# Recognition of MutS by a nanobody

The target is the DNA mismatch repair protein MutS from Mycoplasmatota, in a sequence that may represent a single domain. Its site spans two helical stretches and an adjoining loop residue.

Target sequence: MFCIDLHGYDVNQAISKLEIALFEAQEQGYDMLEIITGNGMGVLKVVVEEYLREGNYEWEIERQGVYLVYLQN

Starting nanobody: QVQLQESGGGLVQAGGSLRLSCAASGNIFSIILIGWYRQAPGKEREFVAGILGSLPIYADSVKGRFTISRDNAKNTVYLQMNSLKPEDTAVYYCAALLRGSEDTYWGQGTQVTVSS

Modelled complex:
């Protein structure tokens, strides 16, 4: 499973890392990407969810502060 | 390349209002996030507000007091700052992230000072 940890990054850095990770995971043929945002980071959760919604990704909350993205094709 | 030009900073009494402007030029169609950070002396730079796609997002410390908006005809982002507090005193930087870029583009900064 491809995994990234966004904990501790600012909003711009987090989006940039997420964009790269989605591209790399798909390039390497992973079926899933795990995203760690950490606890109590309301703005990072909003940012991750909006980025995934705008990109039409299928995703779910695996557990508090952790997202699972299903990669296709 | 993107260039960002801030304006609208100044001195205001607590409880007052200011509106900051950020005019964007260059490769503006690749911008995925544009907004504002601020930095007080001796502190780390912190996110204030931004527009991600069409969604405004706010730091908790400014929700309900600050409003971010965009005028696409002028390629300008505005930060309306109401109910200002002395702790809002900082240099405010416009910042943009372009699709595919690892680097943030920064404006020169504009000083906001809120007196008691």
């Amino acid at each position: 499973m491809f995994c990234i940890d966004l904990h501790g990054y600012d909003v711009n850095q987090a989006i940039s890392k997420l964009e790269i990770a989605l591209f790399e995971a798909q390039e390497q043929g992973y079926d899933m990407l795990e995203i760690i945002t950490g606890n109590g980071m309301g703005v990072l959760k909003v940012v991750v969810e909006e980025y995934l919604r705008e990109g039409n990704y299928e995703w779910e909350i695996e557990r508090q502060g952790v997202y699972l993205v299903y990669l296709q094709n | 390349q993107v260039q960002l030009q801030e304006s609208g900073g100044g001195l205001v009494q607590a409880g007052g209002s200011l509106r900051l402007s950020c005019a964007a030029s260059g490769n503006i169609f690749s911008i995925i996030l544009i907004g504002w950070y601020r930095q007080a002396p001796g502190k780390e730079r912190e996110f204030v507000a931004g527009i991600l796609g069409s969604l405004p997002i706010y730091a908790d410390s400014v929700k309900g007091r600050f409003t971010i908006s965009r005028d696409n005809a002028k390629n300008t982002v505005y930060l309306q700052m109401n109910s200002l507090k002395p702790e809002d005193t900082a240099v405010y930087y416009c910042a943009a992230l372009l699709r595919g870029s690892e680097d943030t583009y920064w404006g020169q900064g504009t000083q906001v000072t809120v007196s008691s």

Residues are numbered sequentially along each chain, without antibody conventions. All structures and binding outcomes here are computed, and none has been measured.

At the start, the binder's CDR3 lies along the target's first helix, from Asn12 to Ile20, while CDR2 reaches Val47 and Glu50 on the second. Binder Leu33 and the framework residues Tyr37 and Phe47 meet the target around Val11 and Asn12. Each mutant is built on and compared with the reference, the best design so far. Replacements always refer to the binder.

## CDR3 and the neighbouring loops

Relative to the reference, I32R/G100N/E102D makes a poorer predicted binder. Arg32 reaches target Tyr51, and Asn100 keeps the backbone hydrogen bond to target Glu19. The shorter Asp102, however, gives up the packing of Glu102 on target Ile20. That loss may contribute, but no replacement is tested alone.

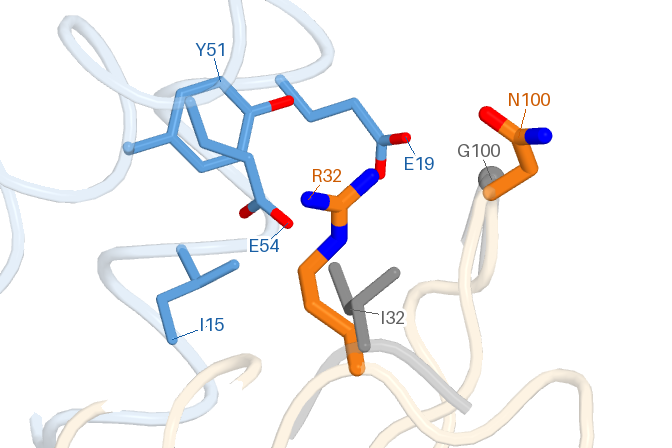
I32R and G100N near target Ile15, Glu19, Tyr51 and Glu54, with old side chains gray, new ones orange and target residues blue. Dashes in these pictures mark polar contacts in a single prediction; the discussion ignores those that don't recur across predictions.

The L55R/L97E/R99K change hurts predicted binding. The binder adopts a different pose, in which Arg55 forms a salt bridge with target Glu50 and Lys99 merely grazes target Asn12. Leu97 had rested on target Asn12 and Ile15, whereas Glu97 contacts Val11 and sits near Asp10, where like charges probably repel.

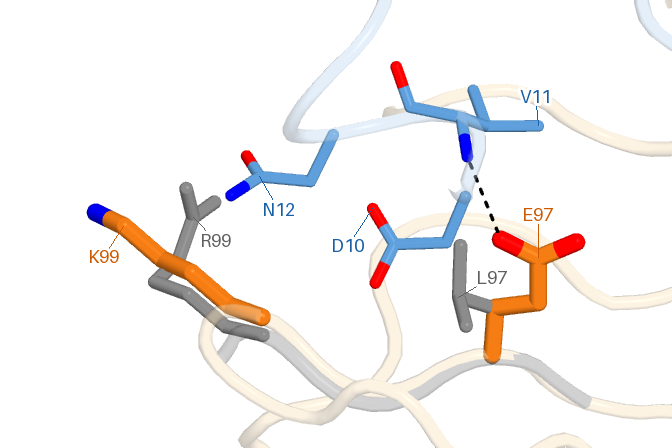
L97E and R99K beside target Asp10, Val11 and Asn12, with the old binder superposed on the new pose.

For T104H, we expect binding to be much weaker than the reference's. Thr104, in CDR3, hydrogen-bonds to target Asn12, and with histidine there the model finds no reliable pose. The ring may be too bulky to stand in for a small hydroxyl group.

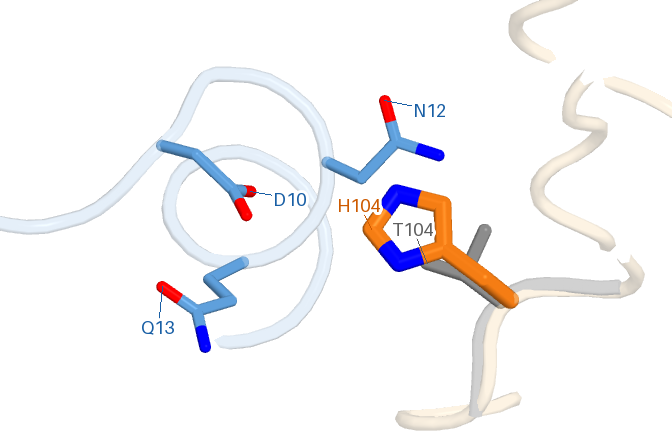
T104H, superposed on the earlier pose, near target Asp10, Asn12 and Gln13.

Carrying R99N, the nanobody is probably a far weaker binder, and it cannot be placed with confidence. Arg99 only brushes target Glu19, so the contacts do not explain so large an effect. Its charge or its influence on the loop's shape may matter.

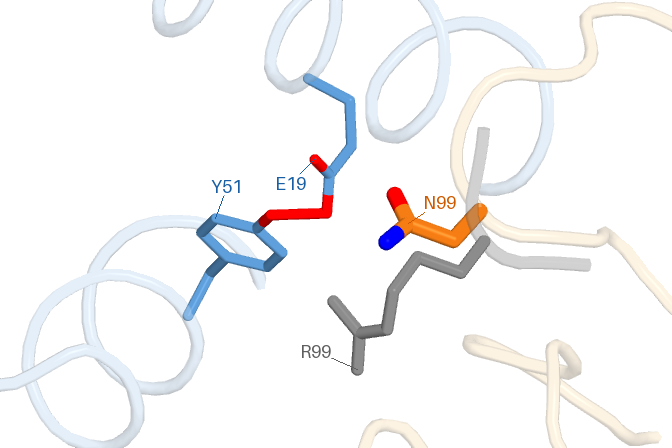
R99N with target Glu19 and Tyr51.

With G100D in place, the binder is predicted to underperform the reference. The backbone hydrogen bond to target Glu19 survives, but aspartate brings a negative charge close to that glutamate. Repulsion is the likely cost.

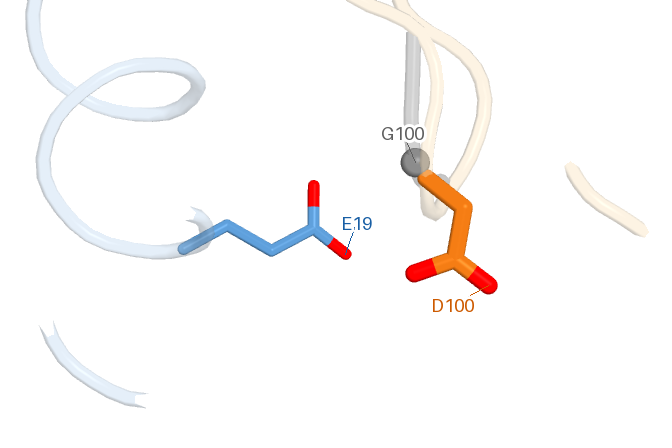
G100D beside target Glu19.

Introduced into the binder, L97M compromises the computed affinity. Methionine retains leucine's contacts with target Asn12 and Ile15 and adds Ser16, but binder Ser101 loses its backbone hydrogen bond to that serine. The extra packing seems a poor exchange for the bond.

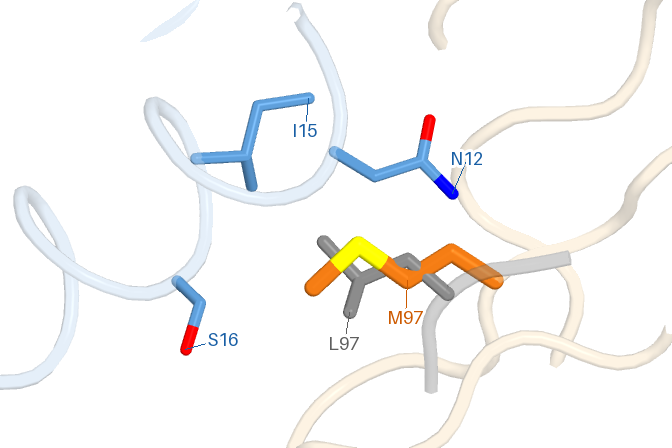
L97M against target Asn12, Ile15 and Ser16.

L52N/R99V makes a far poorer predicted binder than the reference, with no dependable pose. Leu52, in CDR2, spans target Ile15, Val47 and Glu50, a largely nonpolar patch ill suited to an amide. Since replacing Arg99 has already proved disruptive alone, either change could be responsible. The starting design remains the reference.

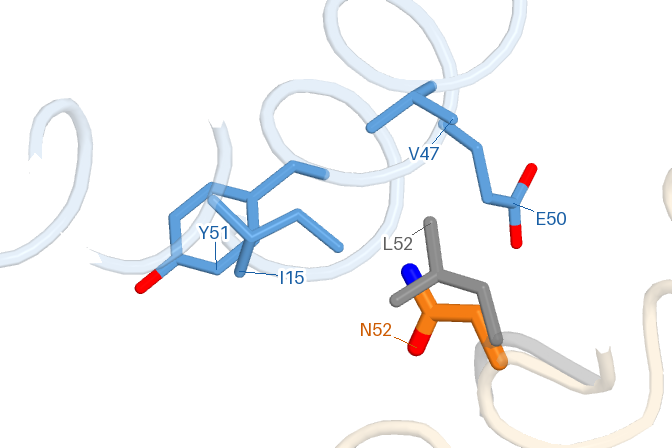
L52N, superposed on the earlier pose, among target Ile15, Val47, Glu50 and Tyr51.

## Along the first helix

The G100F change helps predicted binding. Phenylalanine keeps glycine's backbone bond to target Glu19 and lays its ring against Glu19 and Phe23. Binder Arg99 now forms a salt bridge with Glu19, although Glu102 leaves target Ile20. Unlike aspartate, the ring covers nonpolar surface without adding charge, which plausibly explains the gain. This mutant becomes the reference.

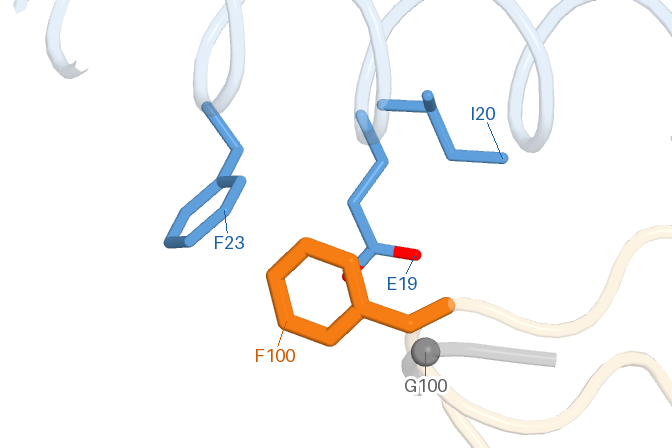
G100F with target Glu19, Ile20 and Phe23.

For I28T/S54T/F100G, we expect weaker binding than the reference's. Binder positions 28 and 54 make no lasting contact before or after. Restoring glycine removes the ring's packing on target Glu19 and Phe23, along with the Arg99 salt bridge, while Glu102 returns to target Ile20. This mirrors the previous mutant and points to the missing phenylalanine.

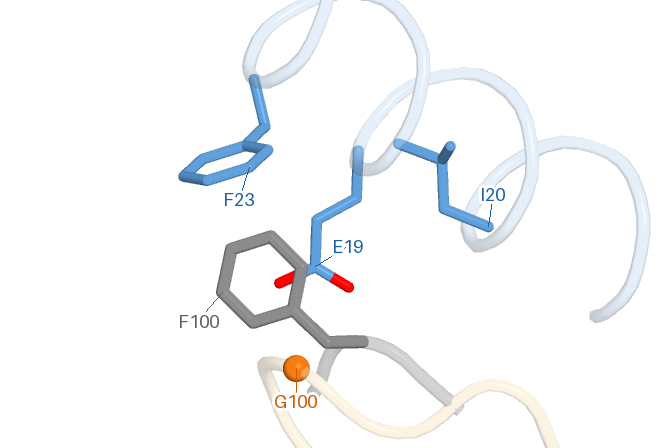
F100G with target Glu19, Ile20 and Phe23.

Carrying I32L/L97N, the nanobody is probably a stronger binder. Leu32, in CDR1, rests on target Ile15 as isoleucine did. Where Leu97 offered only packing, Asn97 hydrogen-bonds to target Ser16 and to both the backbone and side chain of Asn12. Binder Glu102 gains a salt bridge with target Lys17 and regains Ile20, while Thr104 releases Asn12. An amide seems well matched to this polar spot, though the replacements share the credit. Both enter the reference.

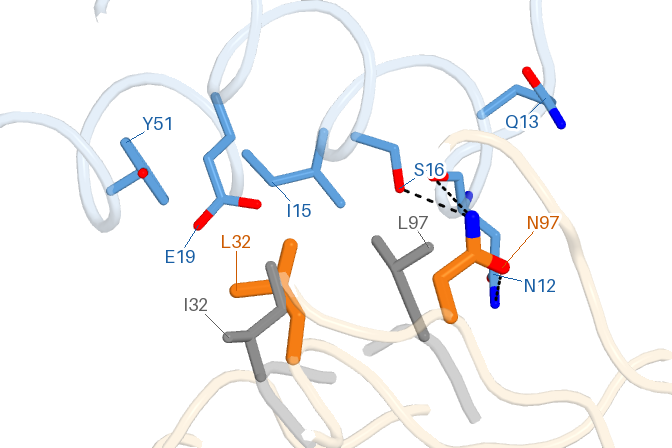
L97N and I32L near target Asn12, Gln13, Ile15, Ser16, Glu19 and Tyr51.

## Across both helices

With G53L/S54K/L55A in place, the binder is predicted to outbind the reference. In CDR2, Leu53 packs on target Tyr51, where glycine had no steady contact. Position 54 still finds no partner, and Ala55 keeps leucine's contact with target Glu50. Binder Leu32 also reaches Tyr51, and Ile57 settles on target Val46 and Glu50. Fuller coverage of the second helix is the likely benefit, and all three replacements are carried forward.

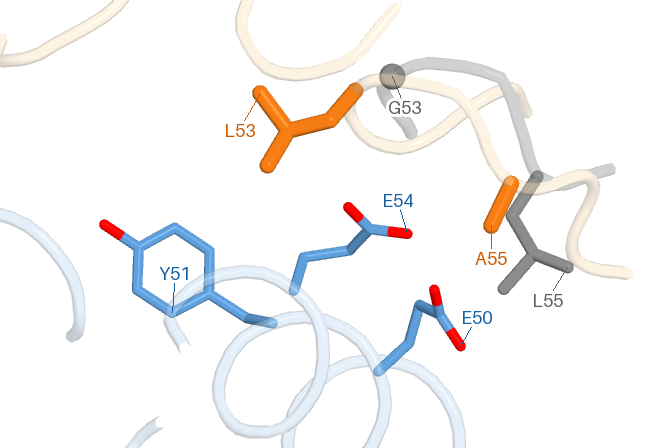
L55A and G53L beside target Glu50, Tyr51 and Glu54.

Introduced into this reference, L32Y/Y58M severely compromises the computed affinity. Tyr32 keeps leucine's contacts with target Ile15, Glu19 and Tyr51 but loses Ser16, and Met58 lacks the faint touch of Tyr58 on target Val43. Binder Leu33 and Leu52 both leave target Ile15, and Leu33 leaves Val11 too. The larger ring may prise the surfaces apart, though Met58 could contribute.

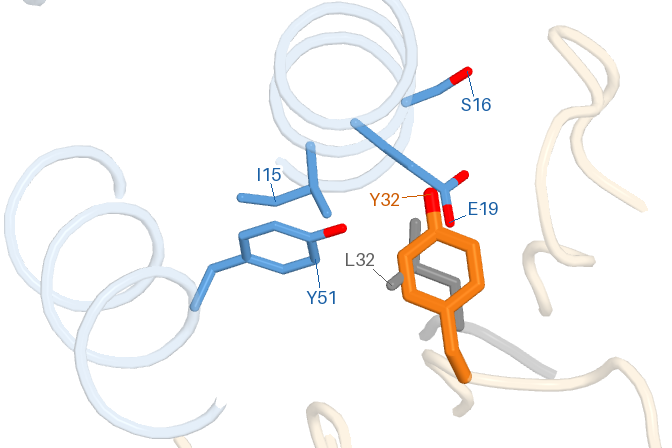
L32Y among target Ile15, Ser16, Glu19 and Tyr51.

Relative to the reference, L33Y/I57V makes a poorer predicted binder. Tyr33 holds target Val11 and Asn12 but misses Ile15, which leucine reached. The shorter Val57 keeps target Val46 and Val47 but loses Glu50. Each replacement thins the packing, so either may account for the decline.

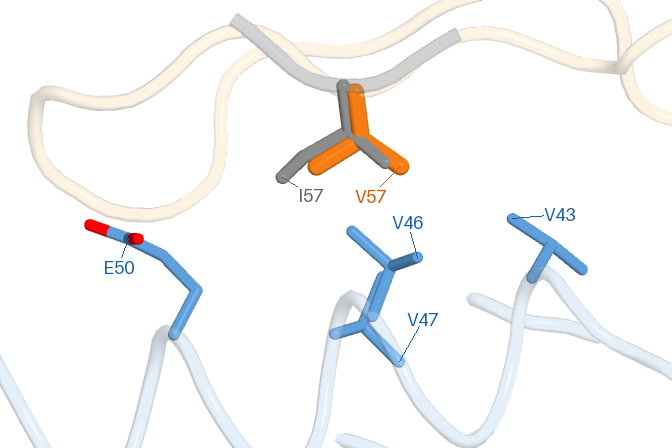
I57V with target Val43, Val46, Val47 and Glu50.

The L33T change greatly hurts predicted binding. Leucine covers target Val11, Asn12 and Ile15, while threonine reaches only Ile15. Binder Tyr37 and Asn97 lose hydrogen bonds to Asn12, and Leu53 slips off target Tyr51. New bonds from binder Ala95 to Asn12 and from Glu102 to target Gln13 do not compensate. Leucine's size and shape apparently help to seat its neighbours.

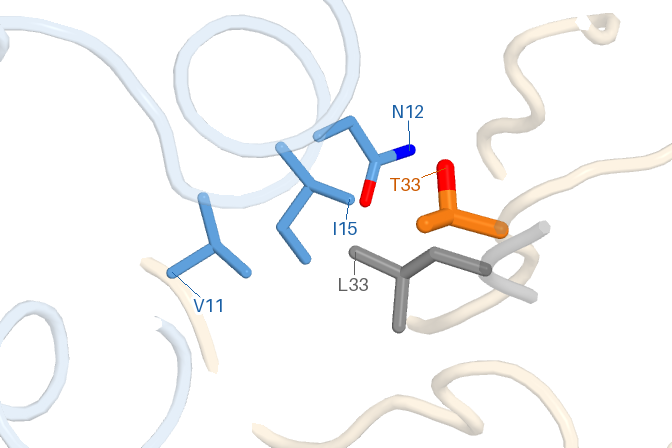
L33T against target Val11, Asn12 and Ile15.

For I57D/Y58W/R99K, we expect much weaker binding, and no trustworthy pose emerges. In the earlier pose, Asp57 would put a charge against target Val46 and Val47 and beside Glu50, all of which isoleucine packs on. Trp58 enlarges a peripheral residue, and lysine may not reproduce arginine's salt bridge with target Glu19. Their separate effects are unknown.

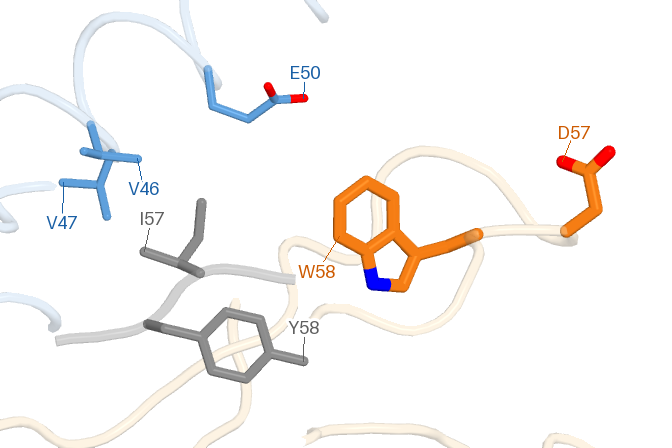
I57D and Y58W, superposed on the earlier pose, near target Val46, Val47 and Glu50.

Carrying L52S, the nanobody is probably a far weaker binder. Leu52 bridges the helices through target Ile15, Val47, Glu50 and Tyr51, whereas serine holds none of them. Binder Leu32 and Leu53 also lose Tyr51, and Ile57 loses target Val46, with a new bond from binder Tyr37 to target Asp10 offering little in return. This suggests that Leu52 anchors the surrounding hydrophobic cluster.

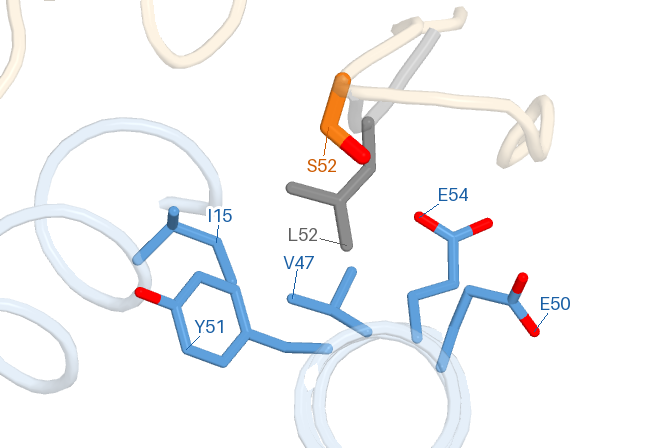
L52S among target Ile15, Val47, Glu50, Tyr51 and Glu54.

## The CDR2 edge and CDR3

With L53R/N97L/E102P in place, the binder is predicted to underperform the reference. Arg53 keeps target Tyr51 and adds Glu54. Leu97 trades asparagine's hydrogen bonds to target Asn12 and Ser16 for packing, although binder Thr104 recovers its bond to Asn12. Pro102 forfeits glutamate's salt bridge to target Lys17, its packing on Ile20 and its backbone bond to Gln13. The polar losses probably dominate.

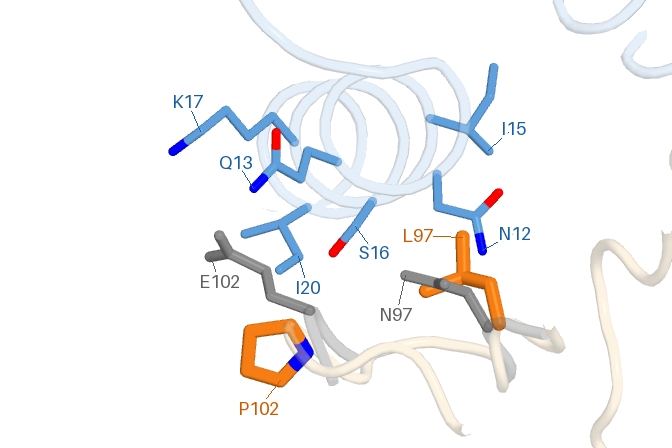
N97L and E102P along target Asn12, Gln13, Ile15, Ser16, Lys17 and Ile20.

Introduced together, Y58R/R99P gives a sharply reduced computed affinity. Arg58 makes no steady contact, where tyrosine had grazed target Val43. Pro99 cannot form arginine's salt bridge with target Glu19 and may distort CDR3, and binder Leu33 loses target Ile15. Position 99 is the likelier cause, given the behaviour of R99N.

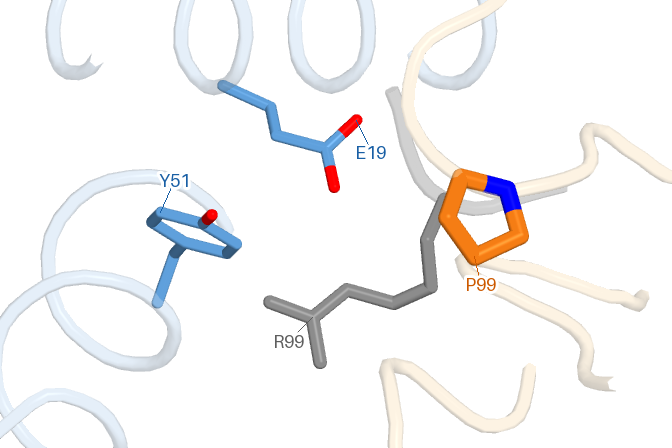
R99P with target Glu19 and Tyr51.

## The interface as a whole

The best design carries I32L/G53L/S54K/L55A/L97N/G100F. It is predicted to bind far better than the starting nanobody, with a confidently modelled interface.

Final sequence: QVQLQESGGGLVQAGGSLRLSCAASGNIFSILLIGWYRQAPGKEREFVAGILLKAPIYADSVKGRFTISRDNAKNTVYLQMNSLKPEDTAVYYCAANLRFSEDTYWGQGTQVTVSS

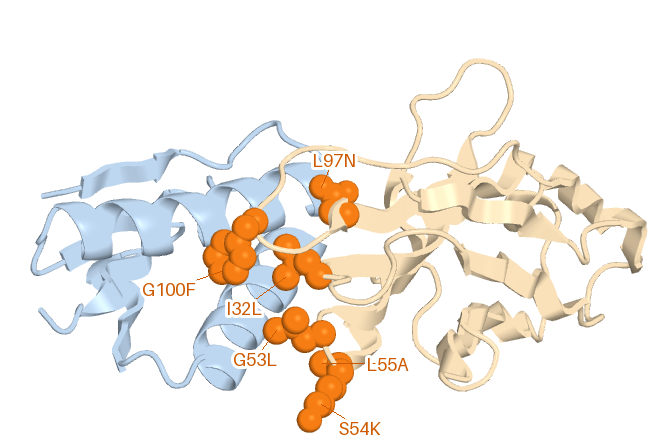
The final complex, with the target pale blue, the binder pale orange and side chains that differ from the start as orange spheres.

The predictions favor an aliphatic core over target Val11, Ile15, Val46, Val47 and Tyr51. Binder Leu33 and Leu52 have the clearest support, with Leu32, Leu53 and Ile57 around them. Framework Tyr37 and Phe47 flank this core in the model but are never varied.

Along the first helix, the predictions favor matched partners: an amide at binder position 97 for target Asn12 and Ser16, arginine at 99 for Glu19, an aromatic ring at 100 for Phe23, and glutamate at 102 for Lys17. A small hydroxyl side chain appears to suit position 104.

They disfavor small polar residues at 33 and 52, histidine at 104, an acid beside target Glu19 and the loss of Arg99. On the less certain evidence of combined replacements, it is also best to avoid tyrosine at 32 or 33, acids at 57 or 97, and proline at 99 or 102.